Biochemist: The target is N-(5'-phosphoribosyl)anthranilate isomerase from Bacillota.

Its sequence is: MSEDYQVKVKICGITGVDMALAAVEAGADALGFVFAPSRRRVQPETARAIIAQLPPFVARVGVFVNSPPGEIEQIARHCGLTAVQLSGDEPPGYALDLALPIIRSLRVGNGKPVPDLNGFKDDAFLFDTYCDKSYGGTGKTFDWSLLENIACPKPVILAGGLNPFNVREAVRTVRPYAVDVSGGVETNGQKDAQKIKEFITLAKGV

The starting minibinder is: SDYTIAEVLDEAPDDVRPALEPVLASFRASGATRPEELDAEDRRQLGSIANFLEEDFGMTDAEATALLLS

Folding the sequences together gives this model.
Amino acid sequence: MSEDYQVKVKICGITGVDMALAAVEAGADALGFVFAPSRRRVQPETARAIIAQLPPFVARVGVFVNSPPGEIEQIARHCGLTAVQLSGDEPPGYALDLALPIIRSLRVGNGKPVPDLNGFKDDAFLFDTYCDKSYGGTGKTFDWSLLENIACPKPVILAGGLNPFNVREAVRTVRPYAVDVSGGVETNGQKDAQKIKEFITLAKGV
Amino acid sequence: SDYTIAEVLDEAPDDVRPALEPVLASFRASGATRPEELDAEDRRQLGSIANFLEEDFGMTDAEATALLLS
């Protein structure tokens, strides 16, 4: 068994070059670009311009929700994406024509059972944890032990409500391949460079 | 849900709102009250917009679907 565990960190919802570079400087392994309706939606041309500034070892993850596979392929090629995240109701095998890794987002918590993974051929699974409005990602704790015993044959990415205050406990409990954060490193709806640095430092400083 | 369609449109980002209005109009024109009554394109759009409501407005899937097909 390897004793050299090191979690990867994805910062999602990147819309500008300054925060993209700040996240990379802080040690982000992946940046997320949202091409679906969202407060964090980025235009493909803007994402392309940001991606052109990134060093080669940082993953460029495009986030899609029920987009047609041809549209996913077009945006991925245009922007220079290195991975695709499917966050909608896409059935197993969706967009298999892509020569890119596929991350499947699955919602868990608040009465949603963990789906049966046996039909999915995706390259990684992102578990997006849900809680009621009082959880809000502002310091309340999802019960991470619900994910500790999931037998998953692919890399697990933990998401949903993560922030600098809870990420250390989440990583210690789940020991995921990666953690993903968006709102938990924002101030007034905008990415906050100090929170990004804190999040990455705490996640990786196990 | 605590939101109406008008409130969602008012709070939606400027680059998202123009994409929402035609899809909402298509849902209304279809007369559908359940997702399975929509054609393939409208059903795909329903899932995308429901996800937006869930992530940014805190709705459940049932609340978002009911609002969008109301």

Structural biologist: All the structures and binding effects we discuss are computed, not measured.

Biochemist: What does I49W/E54Y do to the binder?

Structural biologist: Predicted affinity increases, and this mutant becomes the parent sequence. Both changes lie in helix 3. I49 has no stable partner, whereas W49 rests against target P37. Y54 gives up glutamate's salt bridge to target R107 but lies against the target's R107, D128, Y130 and C131, hydrogen bonding to D128 and the C131 backbone. Elsewhere, binder D61 pairs with R107 and binder V16 leaves P37. The rings probably bury more surface, though their contributions aren't separated here.

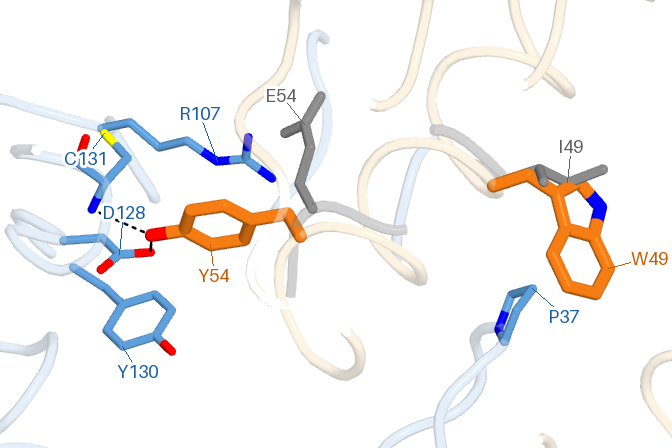
I49W/E54Y, with old side chains gray, new ones orange, and target P37, R107, D128, Y130 and C131 blue. Dashes in these pictures mark polar contacts in a single prediction; only those that persist from model to model count as bonds in the text.

Biochemist: What about W49V?

Structural biologist: That brings a large predicted loss. With valine replacing the tryptophan on target P37, the binder has no reliable placement. Valine may be too short to reach the proline.

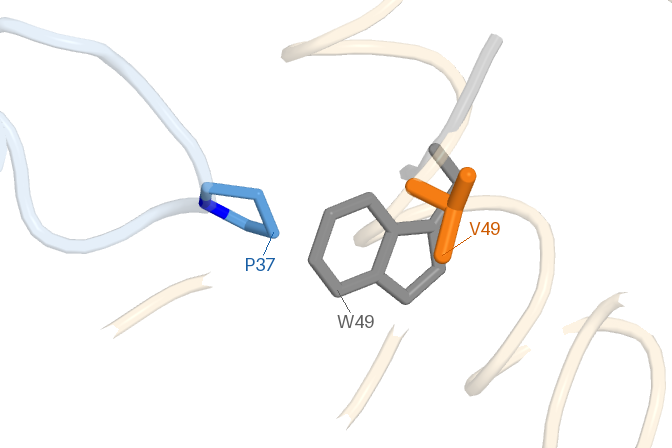
W49V overlaid on the parent's pose, beside target P37.

Biochemist: And P13Q, in a binder loop?

Structural biologist: It comes out far behind in the prediction. P13 normally leans on target R39, and the mutant finds no convincing binding position, leaving no new contacts to explain why.

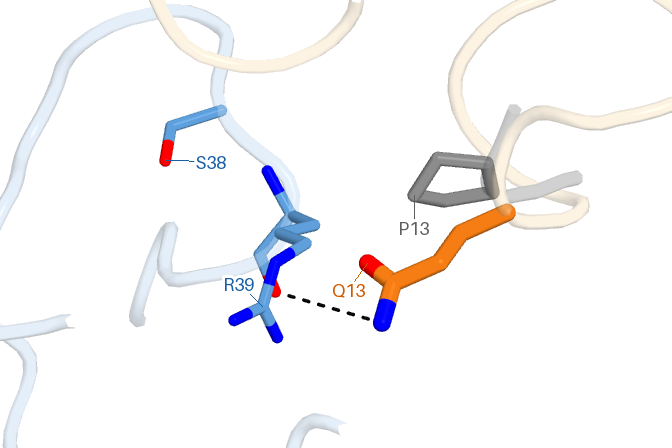
P13Q near target S38 and R39.

Biochemist: How does S48V fare, back in helix 3?

Structural biologist: The modelled interface improves greatly, so V48 joins the parent sequence. Serine only grazes target P37, V65 and N66, while valine settles against P37, suggesting that this spot favors a nonpolar side chain. The binder also gains a hydrogen bond from R44 to the target's N66 backbone, contact from T60 to target Y130, and a salt bridge from D61 to target K112.

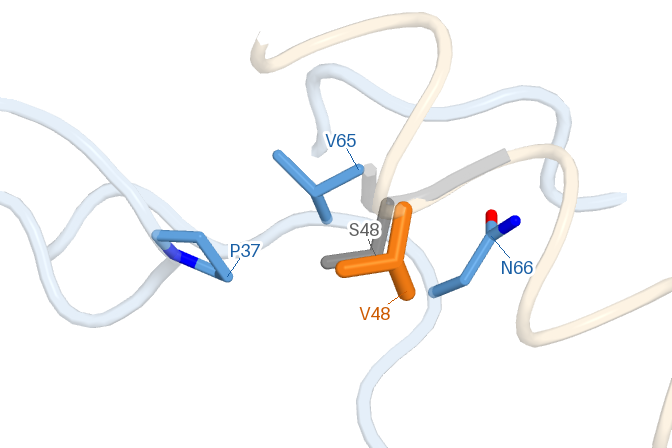
S48V with target P37, V65 and N66.

Biochemist: What happens with P13D/E55Q?

Structural biologist: Predicted affinity is about the same, and the parent sequence stays. In helix 3, Q55 replaces a like-charge encounter with target D128 by a hydrogen bond, but D13 loses most of proline's contact with target R39. These effects may cancel. Proline is evidently dispensable in this combination.

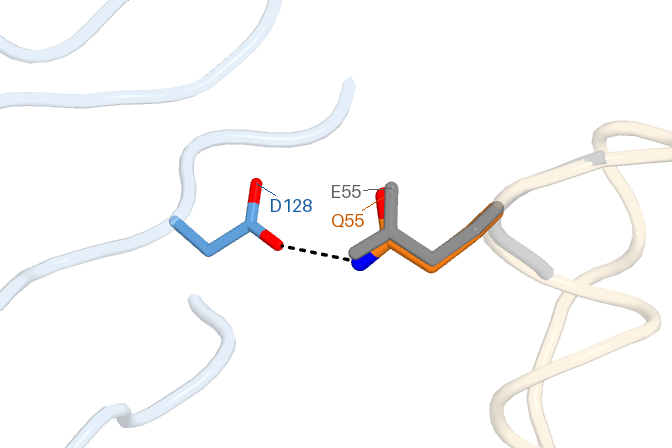
E55Q beside target D128.

Biochemist: And F52S/Y54I, both in helix 3?

Structural biologist: The predicted effect is strongly negative. S52 still touches target P37 and hydrogen bonds to its backbone, but loses phenylalanine's contact with target S38. I54 keeps target R107 while losing D128 and Y130. Binder E11 gains a salt bridge to target R39, but binder P13 and D61 let go of R39 and R107, respectively. Removing either ring could be responsible.

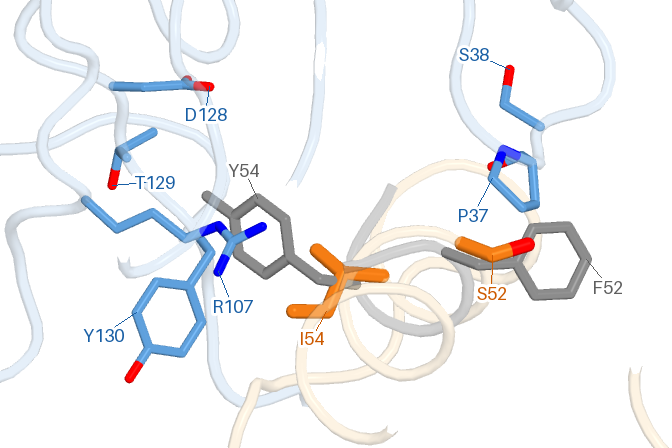
F52S/Y54I with target P37, S38, R107, D128 and Y130.

Biochemist: What does N51W/T65I give?

Structural biologist: No clear predicted difference, so neither change is kept. In helix 3, N51 touches target V65 and hydrogen bonds to target R107. Tryptophan trades that bond for broader contact with target V34, A36, S38, V65 and S87, perhaps an even exchange, and binder V48 also reaches V65. The binder's own position 65, in helix 4, has no lasting contact either way.

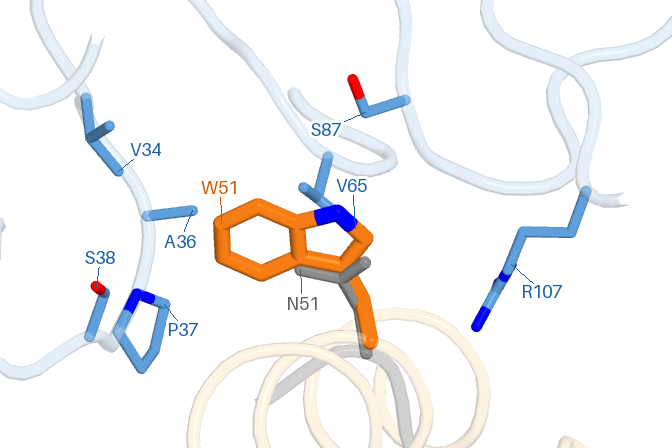
N51W among target V34, A36, S38, V65, S87 and R107.

Biochemist: How about A19E/D61I?

Structural biologist: This mutant comes out ahead in the prediction and becomes the parent sequence. In helix 2, E19 forms a salt bridge to target R41 where alanine had no partner, and binder D15 pairs with R41 too. In helix 4, I61 exchanges aspartate's salt bridges to target R107 and K112 for packing against R107, while binder T60 leaves target Y130. The acids around R41 plausibly help, but neither change is isolated.

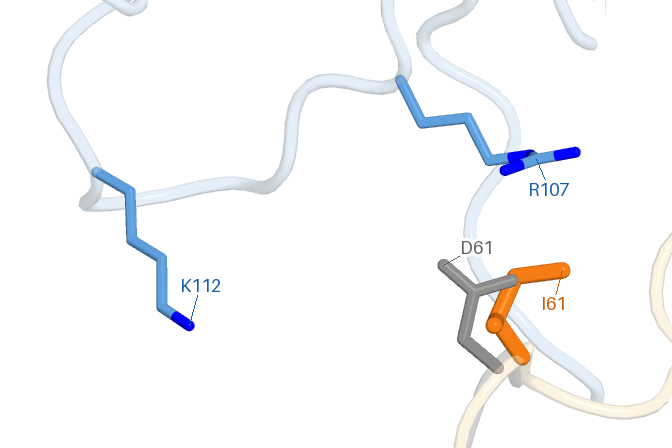
D61I with target R107 and K112.

Biochemist: What is the effect of T60P?

Structural biologist: The prediction is essentially level, so T60 stays. Proline gives this loop position a contact with target D132 that threonine lacks, apparently with little net benefit.

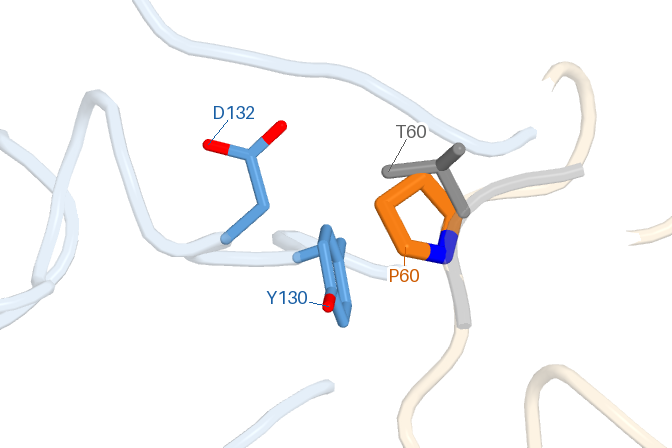
T60P near target Y130 and D132.

Biochemist: And N51Q/G58R?

Structural biologist: Predicted affinity hardly moves, and the parent sequence is retained. Q51 preserves asparagine's contact with target V65 and hydrogen bond to target R107, as suits a similar amide. In the loop, G58 only brushes target Y130 and K133. Arginine lies against Y130 and hydrogen bonds to it, without an evident advantage.

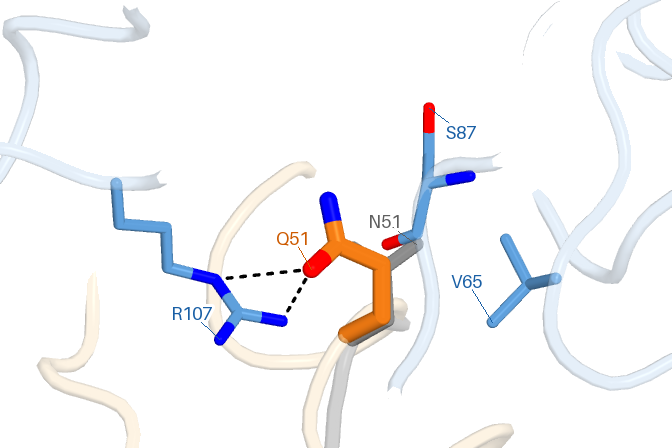
N51Q with target V65, S87 and R107.

Biochemist: What about T60M/E63Q?

Structural biologist: Predicted affinity decreases sharply, and the binder cannot be placed with confidence. Neither T60 in the loop nor E63 in helix 4 consistently touches the target in the parent, so the contacts don't explain this.

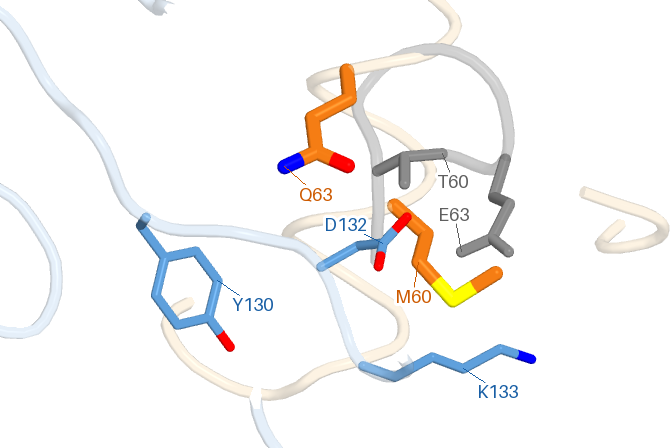
T60M/E63Q overlaid on the parent's pose, near target Y130, D132 and K133.

Biochemist: How does F52L compare with the parent sequence?

Structural biologist: The modelled interface deteriorates. Leucine keeps the contact with target P37 but misses target S38, as serine does. Being hydrophobic seems insufficient here, and phenylalanine's broad ring probably serves to span both residues.

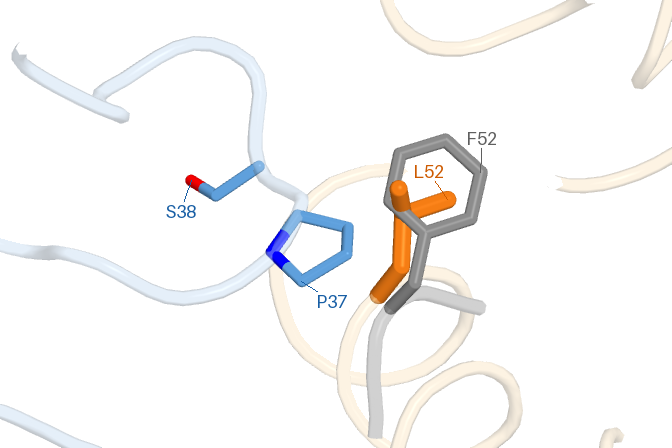
F52L beside target P37 and S38.

Biochemist: And W49Y/N51W?

Structural biologist: It roughly ties in the prediction and isn't carried forward. Y49 meets target P37 as tryptophan does, and W51 again swaps the hydrogen bond to target R107 for wider packing. Set beside W49V, this suggests that position 49 benefits from a large aromatic ring, with some freedom over which.

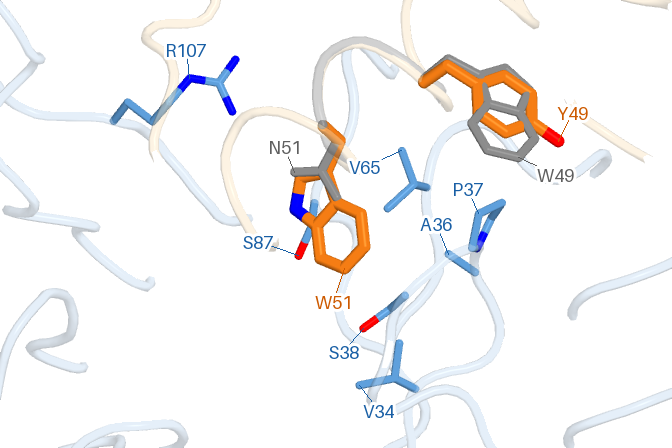
W49Y/N51W with target V34, A36, P37, S38, V65, S87 and R107.

Biochemist: What do the loop changes G58Y/T60K do?

Structural biologist: They produce a large predicted loss, with no dependable bound arrangement. The original residues hardly engage the target, so lost contacts offer little explanation. Both positions tolerate another substitution, and I can't assign the loss to either change.

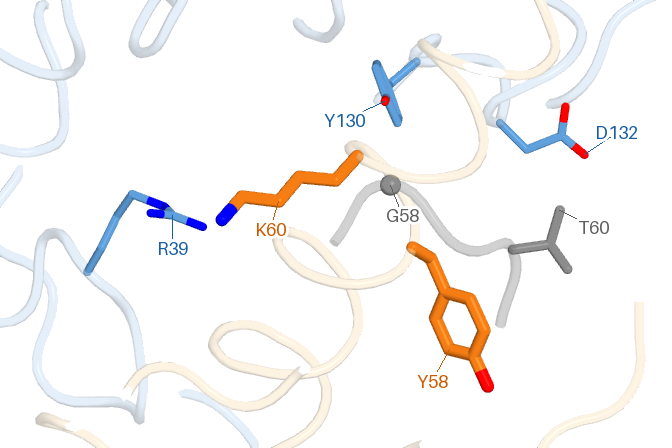
G58Y/T60K overlaid on the parent's pose, with target R39, Y130 and D132.

Biochemist: What about G47R/G58D?

Structural biologist: The predicted effect is negative. G47, in helix 3, only skims target V65, N66 and D89. Arginine presses against target N66, G88 and D89 but brings its positive charge near target R107, and binder R44 loses its backbone hydrogen bond to N66. D58 makes the same kinds of contact with target Y130 as R58 does. Repulsion or crowding at position 47 is plausible, though the aspartate may contribute.

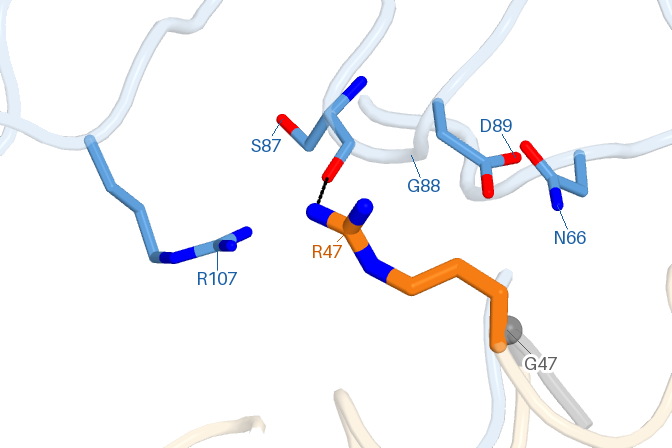
G47R among target N66, S87, G88, D89 and R107.

Biochemist: And D15T/E19Y?

Structural biologist: That mutant falls far behind in the prediction. D15 in the loop and E19 in helix 2 both form salt bridges to target R41, and neither replacement holds any contact. This supports a role for charge pairing there, without showing which acid matters more.

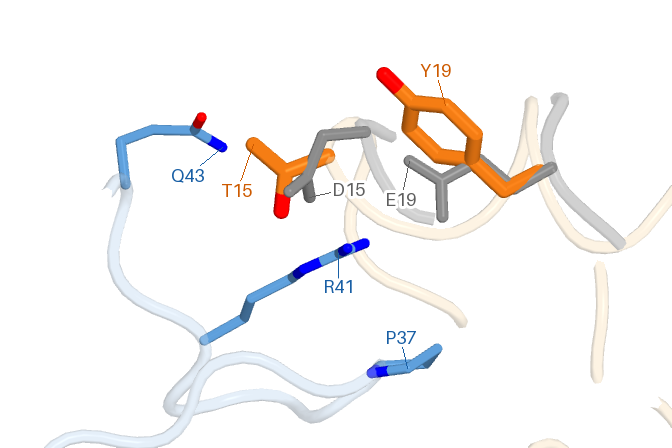
D15T/E19Y with target P37, R41 and Q43.

Biochemist: Which sequence is best overall?

Structural biologist: The one carrying A19E/S48V/I49W/E54Y/D61I. It shows a large predicted gain over the start, with a confidently modelled interface.

Its sequence is: SDYTIAEVLDEAPDDVRPELEPVLASFRASGATRPEELDAEDRRQLGVWANFLYEDFGMTIAEATALLLS

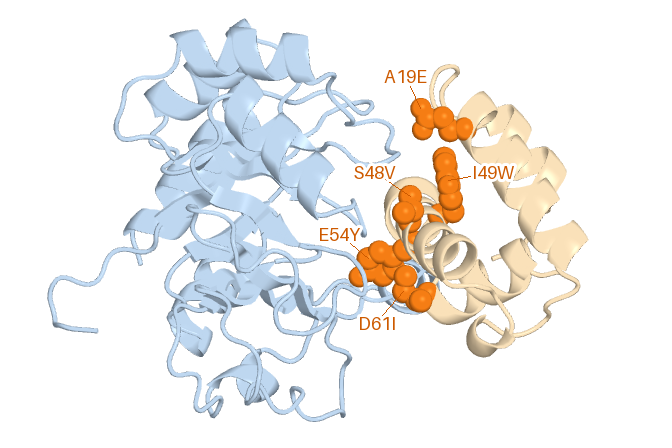
The final complex, with the target pale blue, the binder pale orange and side chains that differ from the start as orange spheres.

Biochemist: So what does this target want from a binder?

Structural biologist: The predictions favor a nonpolar cluster on helix 3 around target P37: valine at 48, a large aromatic at 49, and phenylalanine at 52, which also covers target S38. Nearby, they favor tyrosine at 54 against target R107, D128 and Y130, with binder I61 also touching R107. Acids at binder positions 15 and 19 suit target R41. Binder P13 and D56 meet target R39, and binder R44 hydrogen bonds to target N66. Position 51 accepts either an amide or tryptophan.

They disfavor shrinking the aromatic residues, removing both acids facing R41, and glutamine at 13. Arginine at 47 and substitutions around the binder's 58–60 loop call for caution, although those losses come from paired changes. Extra contacts alone often leave predicted affinity where it was.